# Mutations in a minibinder against a NifU C-terminal domain

The target is a NifU C-terminal domain-containing protein from Bacteroidota, a member of a family involved in iron-sulfur cluster assembly.

Target sequence: MSTSEKKELLQRIDLALNDVRPHLKVDGGNVEVVDVTEDNIVKIKWLGACENCNMSVMTMRAGIEQALRSKIPQIQSVEAVNGIELS

Starting binder, 73 residues: SLPSDAEVLAFFERIMKEAVDAAKKVDGSREDLERAASRVVDRYLAGVKSPLIRKGARKIPPLAAAIVLSQRQ

Structure prediction before any mutation:
């Protein structure tokens, strides 16, 4: 994947994330895309308040995967580069 | 034993996929799509007592409907 193609894919991913951002903002959160790999694995970073519970984050991660794959069928999976720690 | 984070995520991914698939089959309002997705969630939550898991899964129907509606544009 060329640098230009990667930049365009990242822009498409960012636009597709707008479908889920309103739902993240209800919990005081947001998300950004930080990378997409040659194998079409999307790397995201959670933004916002750390008081969001782990279950809301897992729901949103599942929703992000479906939203992205619906518009960009080649997306394999979504991984977060940061996490909410559980104890 | 308690489910791991990976097990919970896989559970929500499965529910989300099926909820989106169910909503795709419905021609109607956002409420109609949410209702179809909610029937899926209700089935998966049968016997689930964890308030945290139930609360997380309750966010699925409006999100599934939003995803499907965005595809139709």
């Amino acid at each position: 994947m060329s640098t230009s193609e990667k930049k365009e894919l990242l822009q498409r991913i960012d636009l597709a994330l707008n479908d889920v951002r309103p739902h993240l903002k209800v919990d005081g959160g947001n998300v950004e895309v930080v990378d997409v790999t040659e194998d079409n694995i999307v790397k995201i970073k959670w933004l916002g308040a750390c008081e969001n519970c782990n279950m809301s984050v897992m729901t949103m991660r599942a929703g992000i995967e479906q939203a992205l794959r619906s518009k960009i069928p080649q997306i394999q999976s979504v991984e977060a580069v940061n996490g909410i720690e559980l104890s | 034993s308690l489910p791991s984070d990976a097990e919970v995520l896989a559970f929500f991914e499965r529910i989300m996929k099926e909820a989106v698939d169910a909503a795709k089959k419905v021609d109607g309002s956002r409420e109609d799509l949410e209702r179809a997705a909610s029937r899926v969630v209700d089935r998966y939550l049968a016997g689930v007592k964890s308030p945290l898991i139930r609360k997380g899964a309750r966010k699925i129907p409006p999100l599934a409907a939003a995803i499907v509606l965005s595809q139709r544009q």

The site is mostly helical, spanning target residues D19 to D27 and M55 to K71, with a loop around L86 at its edge. The binder meets it with helices 1 and 3. All structures and binding outcomes here are predictions, with no measurements behind them. Each variant is compared with its parent, the best design so far.

## G to Q at position 56

The G to Q variant at position 56 keeps about the same predicted affinity. Glycine's backbone hydrogen bond to target T59 gives way to glutamine packing against target M55 and S56. The exchange appears roughly even, and the parent stays.

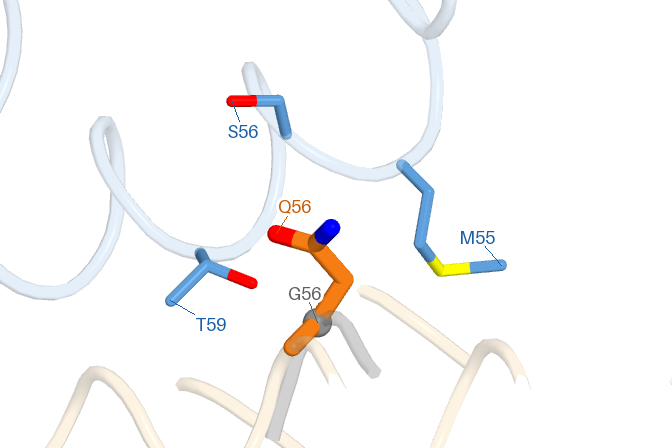
G to Q at position 56 near target M55, S56 and T59, with the old side chain gray, the new one orange and target residues blue. In every panel, a dashed line is a polar contact in that particular model; the text follows the consensus of the predictions, so the two can differ.

## I to M at position 67

With I to M at position 67, predicted binding deteriorates. Methionine keeps isoleucine's contacts with target G63 and A67 and also reaches target V20, but binder L63 loses touch with target G63. This flat patch may suit a compact, branched side chain better than a long, flexible one. Isoleucine stays.

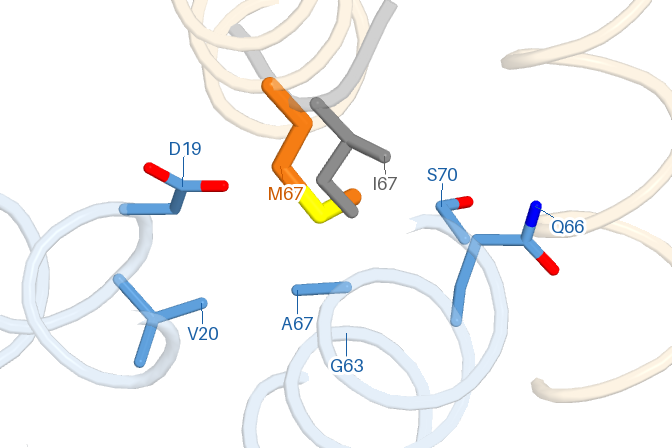
I to M at position 67, with target V20, G63 and A67.

## I to W at position 67

I read I to W at position 67 as a large loss for predicted binding. No reliable bound arrangement emerges, so there are no new contacts to inspect. Tryptophan is probably too bulky where helix 3 lies against target G63 and A67, and it is dropped.

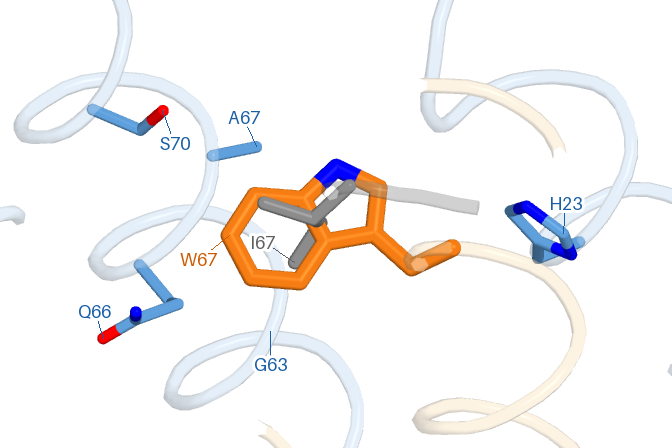
I to W at position 67, with target G63, Q66 and A67.

## K to A at position 24 and S to G at position 70

With K to A at position 24 and S to G at position 70, the binder is predicted to outperform the parent. Position 24 has no stable target contact either way. At position 70, serine's hydrogen bond to target D19 is replaced by one from the glycine backbone to target K71. Removing the side chain may let the helix settle more comfortably, though neither mutation is isolated. Both carry forward.

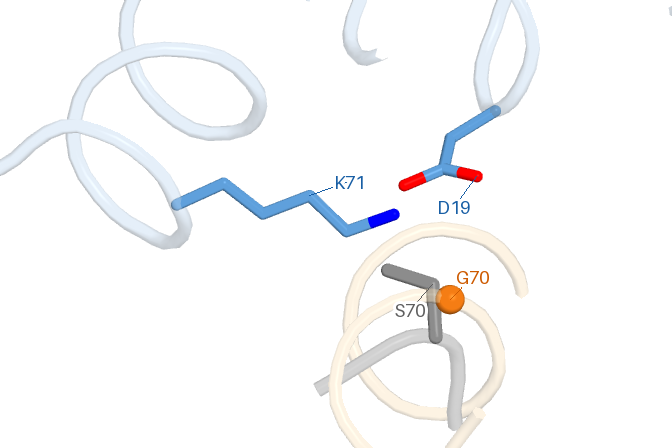
S to G at position 70, with target D19 and K71.

## E to K at position 31

Checked in silico, E to K at position 31 looks like a wash. Neither residue holds a contact with the target from this helix 2 position, which probably explains why reversing the charge matters so little. The parent is unchanged.

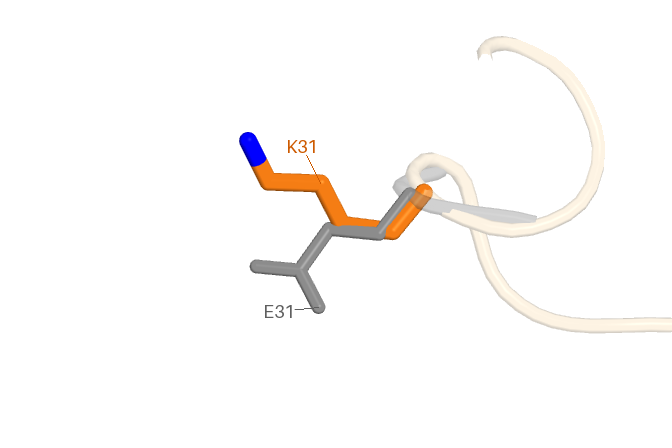
E to K at position 31, with no target residue close enough to draw.

## L to E at position 52

Our model estimates that L to E at position 52 boosts binding. Leucine only grazes target C53 and M55, and glutamate grazes M55 alone, so the contacts do not explain the gain. A polar residue may simply suit this edge of helix 3. E52 joins the parent.

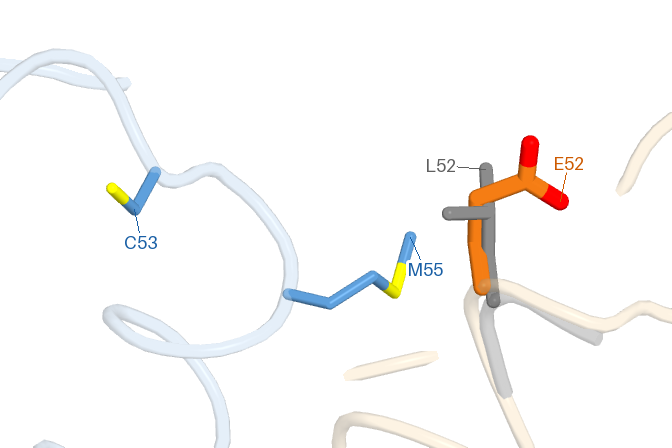
L to E at position 52, with target C53 and M55.

## Q to L at position 71

The Q to L variant at position 71 gains predicted affinity. Glutamine rests against target S70, whereas leucine covers both S70 and K71, plausibly using the hydrocarbon part of the lysine side chain. Binder V20 also picks up target Q66, while binder L9 loses target L86. This becomes the parent.

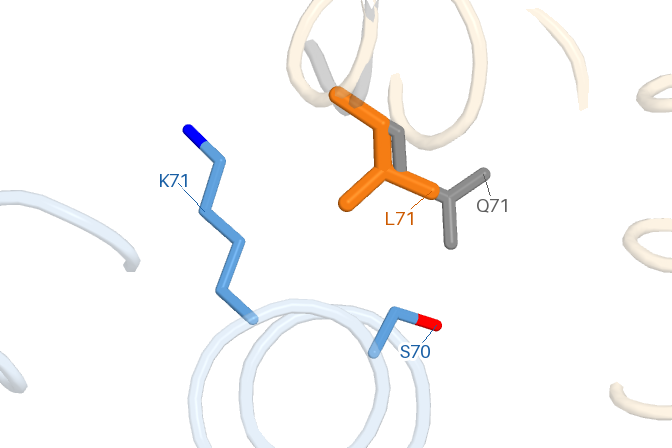
Q to L at position 71, with target S70 and K71.

## G to N at position 56 and G to F at position 70

With G to N at position 56 and G to F at position 70, predicted binding deteriorates sharply. Asparagine lies against target M55 and hydrogen bonds to the backbone of target S56, while phenylalanine meets target D19. The glycine backbone bonds to target T59 and K71 disappear. Since glutamine is tolerated at position 56, I suspect the ring beside an aspartate, but the pair cannot settle that. Both glycines stay.

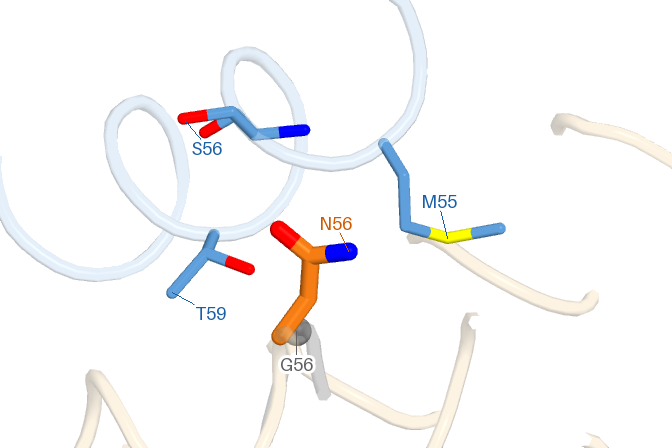
G to N at position 56, with target M55, S56 and T59.

## I to L at position 60

The way I see it, I to L at position 60 is a non-event for predicted binding. Leucine sits against target T59, which isoleucine only brushes, and binder D5 gains a hydrogen bond to target N54. However, binder K59 loses its salt bridge to target D27. These changes may cancel, and isoleucine stays.

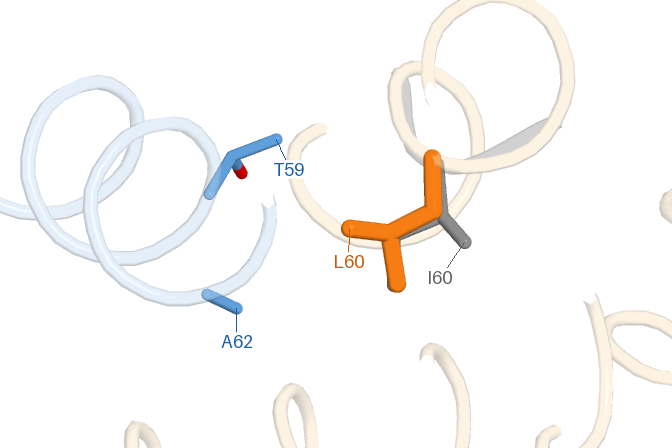
I to L at position 60, with target T59 and A62.

## F to W at position 12

With F to W at position 12, the binder is predicted to underperform the parent. Phenylalanine on helix 1 touches target M55, M58 and T59, and tryptophan retains only the methionines. Methionine generally packs well against aromatic rings, but the larger ring seems a poorer fit here. F12 remains.

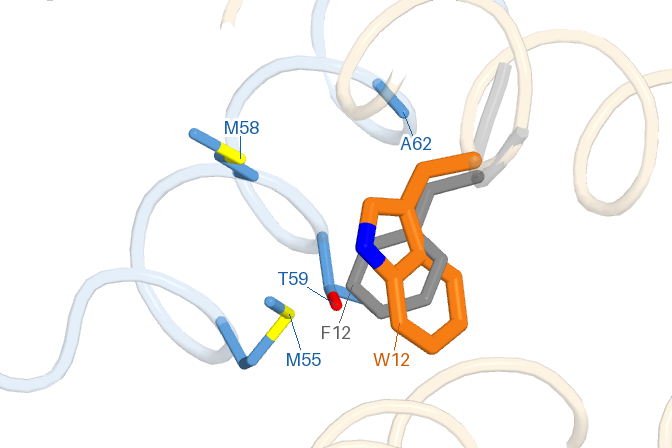
F to W at position 12, with target M55, M58 and T59.

## E to I at position 52, I to F at position 53 and L to Q at position 63

In silico, combining E to I at position 52, I to F at position 53 and L to Q at position 63 looks like a major downgrade. Neither I52 nor F53 holds a target contact. Q63 keeps leucine's contacts with target H23 and M60 but loses target V20. The binder shifts, pulling its D5 and V8 off target M58. A polar amide in a largely hydrophobic patch is a plausible cause, though the mutations are confounded. None is kept.

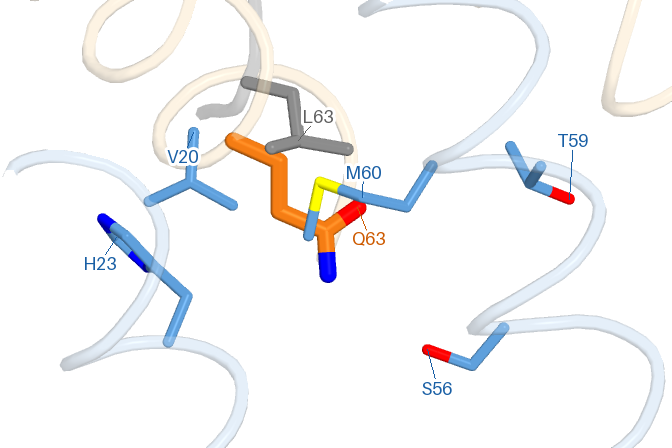
L to Q at position 63, with target V20, H23 and M60.

## E to W at position 13

Our model estimates that E to W at position 13 greatly diminishes binding. Glutamate rests on target A62, close to the like charge of target E65. Tryptophan removes that apparent repulsion and touches both residues, so the contacts leave the loss unexplained. A large ring may be ill suited to this polar rim, and E13 stays.

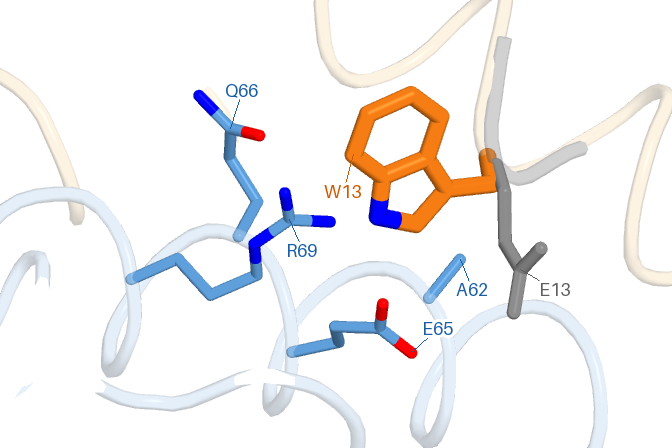
E to W at position 13, with target A62, E65, Q66 and R69.

## G to W at position 70

The G to W variant at position 70 loses much of its predicted affinity. Tryptophan reaches target D19, A67 and K71, but the backbone hydrogen bond to K71 is gone. Here the position is changed alone, which strengthens the suspicion that a ring crowds this end of the interface. Glycine is retained.

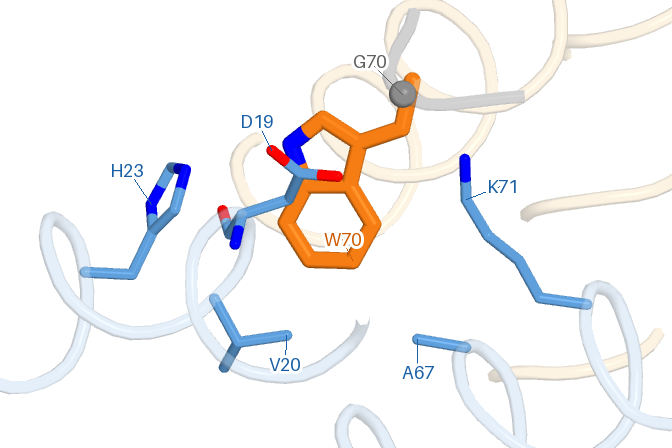
G to W at position 70, with target D19, A67 and K71.

## Y to H at position 44

With Y to H at position 44, predicted binding holds steady. Like position 31, this helix 2 position has no lasting target contact before or after the mutation. The parent stands.

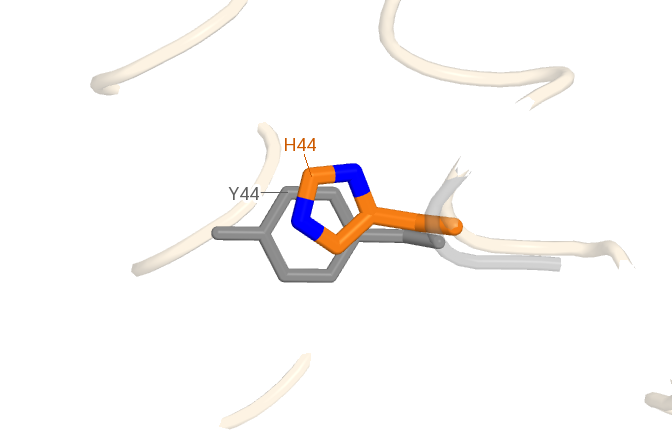
Y to H at position 44, with no target residue near enough to show.

## L to A at position 63

I read L to A at position 63 as a severe loss for predicted binding. Leucine spans target V20, H23 and M60, while alanine reaches only M60. The binder shifts, with the same helix 1 contacts gained and lost as in the variant containing Q63. This suggests that leucine anchors the whole arrangement, and it stays.

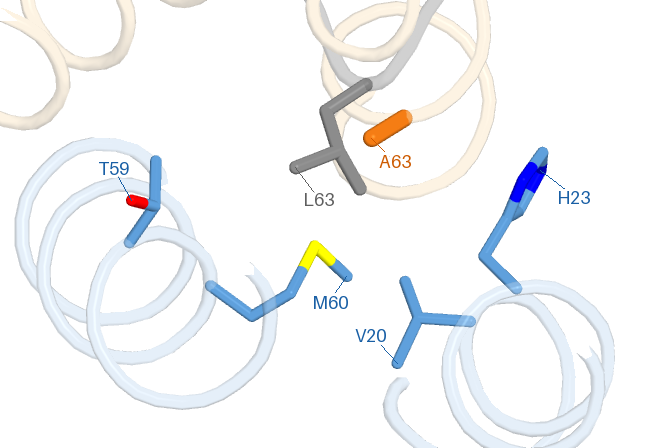
L to A at position 63, with target V20, H23, T59 and M60.

## D to S at position 5, K to P at position 17 and A to S at position 66

With D to S at position 5, K to P at position 17 and A to S at position 66, the binder is predicted to outperform the parent. S5 keeps target L86 but leaves M58, and P17 only skims target Q66, which lysine rests against. Binder S66 hydrogen bonds to target H23, where alanine makes a glancing contact. That bond is an appealing explanation, but no mutation can take the credit alone. All three carry forward.

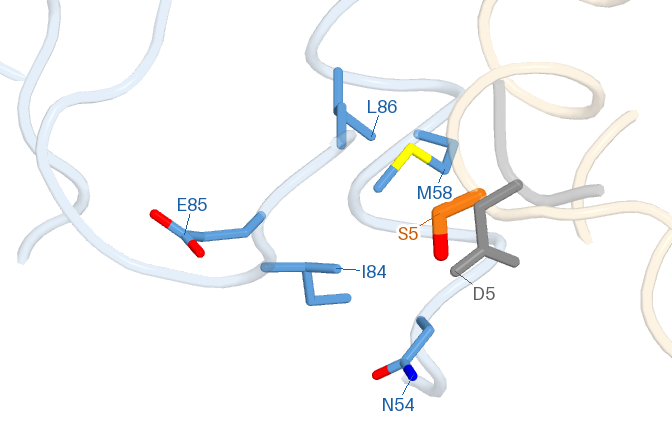
D to S at position 5, with target M58 and L86.

## P to Q at position 17 and G to D at position 70

Checked in silico, P to Q at position 17 with G to D at position 70 looks like a downgrade. Q17 makes fuller contact with target Q66. D70 swaps the backbone bond to target K71 for a salt bridge, but also brings its negative charge close to target D19. Repulsion or crowding there may be responsible, though position 17 could contribute. Neither is adopted.

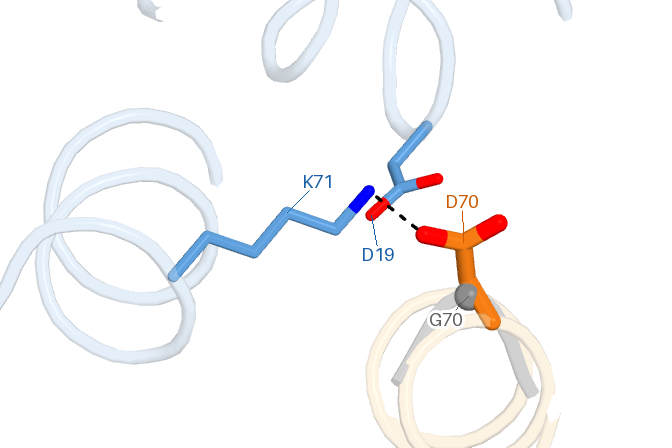
G to D at position 70, with target D19 and K71.

## L to I at position 9 and V to I at position 20

Our model estimates that L to I at position 9 with V to I at position 20 diminishes binding. Leucine touches target M58, R61 and L86, whereas isoleucine, which branches nearer the backbone, keeps only M58. Position 20 meets target Q66 either way. The contacts point toward position 9 without isolating it, and the parent stays.

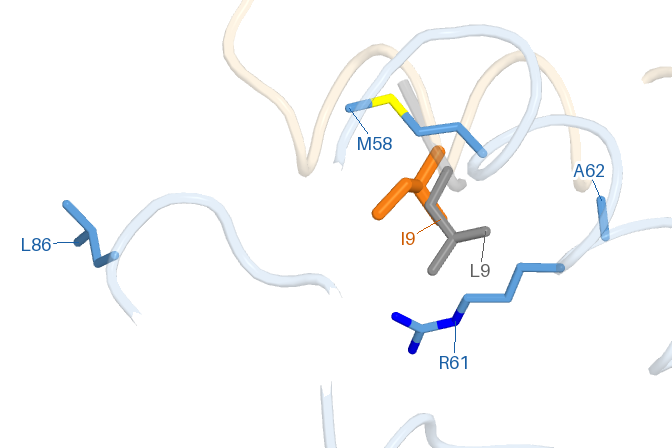
L to I at position 9, with target M58, R61 and L86.

## S to P at position 66

The S to P variant at position 66 suffers a large drop in predicted affinity. Proline still touches target H23 but loses serine's hydrogen bond. Because alanine also lacks that bond in earlier parents, the size of the drop may owe more to proline distorting helix 3. Serine stays.

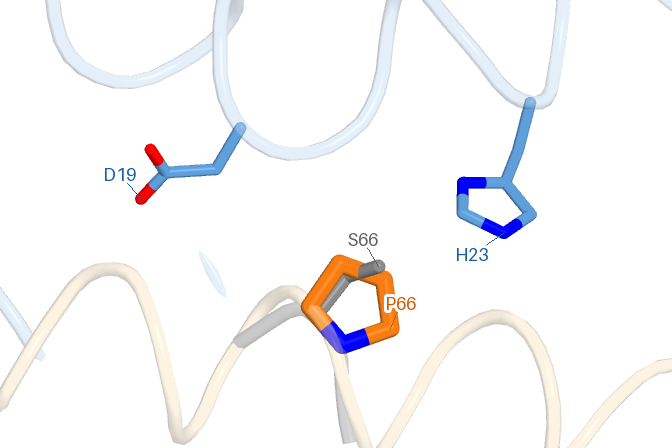
S to P at position 66, with target D19 and H23.

## The final design

The best design is the parent that acquires S5, P17 and S66, and it also carries A24, E52, G70 and L71. It is predicted to bind far better than the start, with a confidently modelled interface.

Final sequence: SLPSSAEVLAFFERIMPEAVDAAAKVDGSREDLERAASRVVDRYLAGVKSPEIRKGARKIPPLAASIVLGLRQ

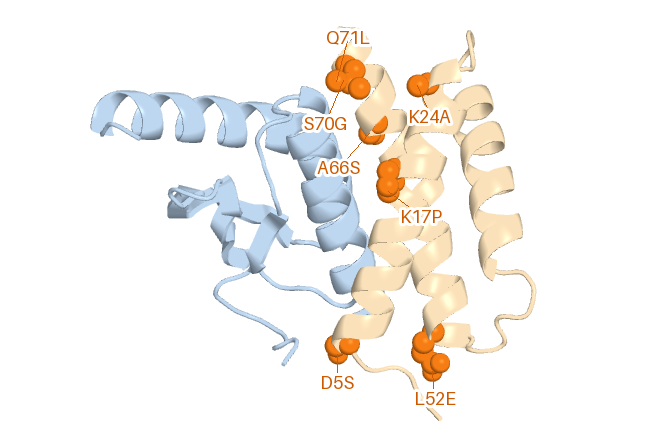
The final complex, with the target pale blue, the binder pale orange and side chains that differ from the start as orange spheres.

## What the target wants from a binder

The predictions favor closely fitted hydrophobic side chains at the center. On binder helix 3, that means leucine at position 63 against target V20, H23 and M60, and isoleucine at position 67 over target G63 and A67. On helix 1, they favor phenylalanine at position 12 against target M58 and T59 and, less certainly, leucine at position 9. Binder V8 and M16 also line the interface but are untested.

Around that center, the predictions favor glutamate at binder positions 13 and 52, leucine at position 71 against target S70 and K71, and glycine at position 70. Serine at position 66 offers a hydrogen bond to target H23, though its benefit appears only in combination. Binder positions 31, 44, 56 and 60 each tolerate a substitution.

They argue against tryptophan at binder positions 12, 13, 67 and 70, a small or probably a polar residue at position 63, and proline at position 66. Extra contact alone is a poor guide, since several variants that touch more target residues are predicted to bind less well.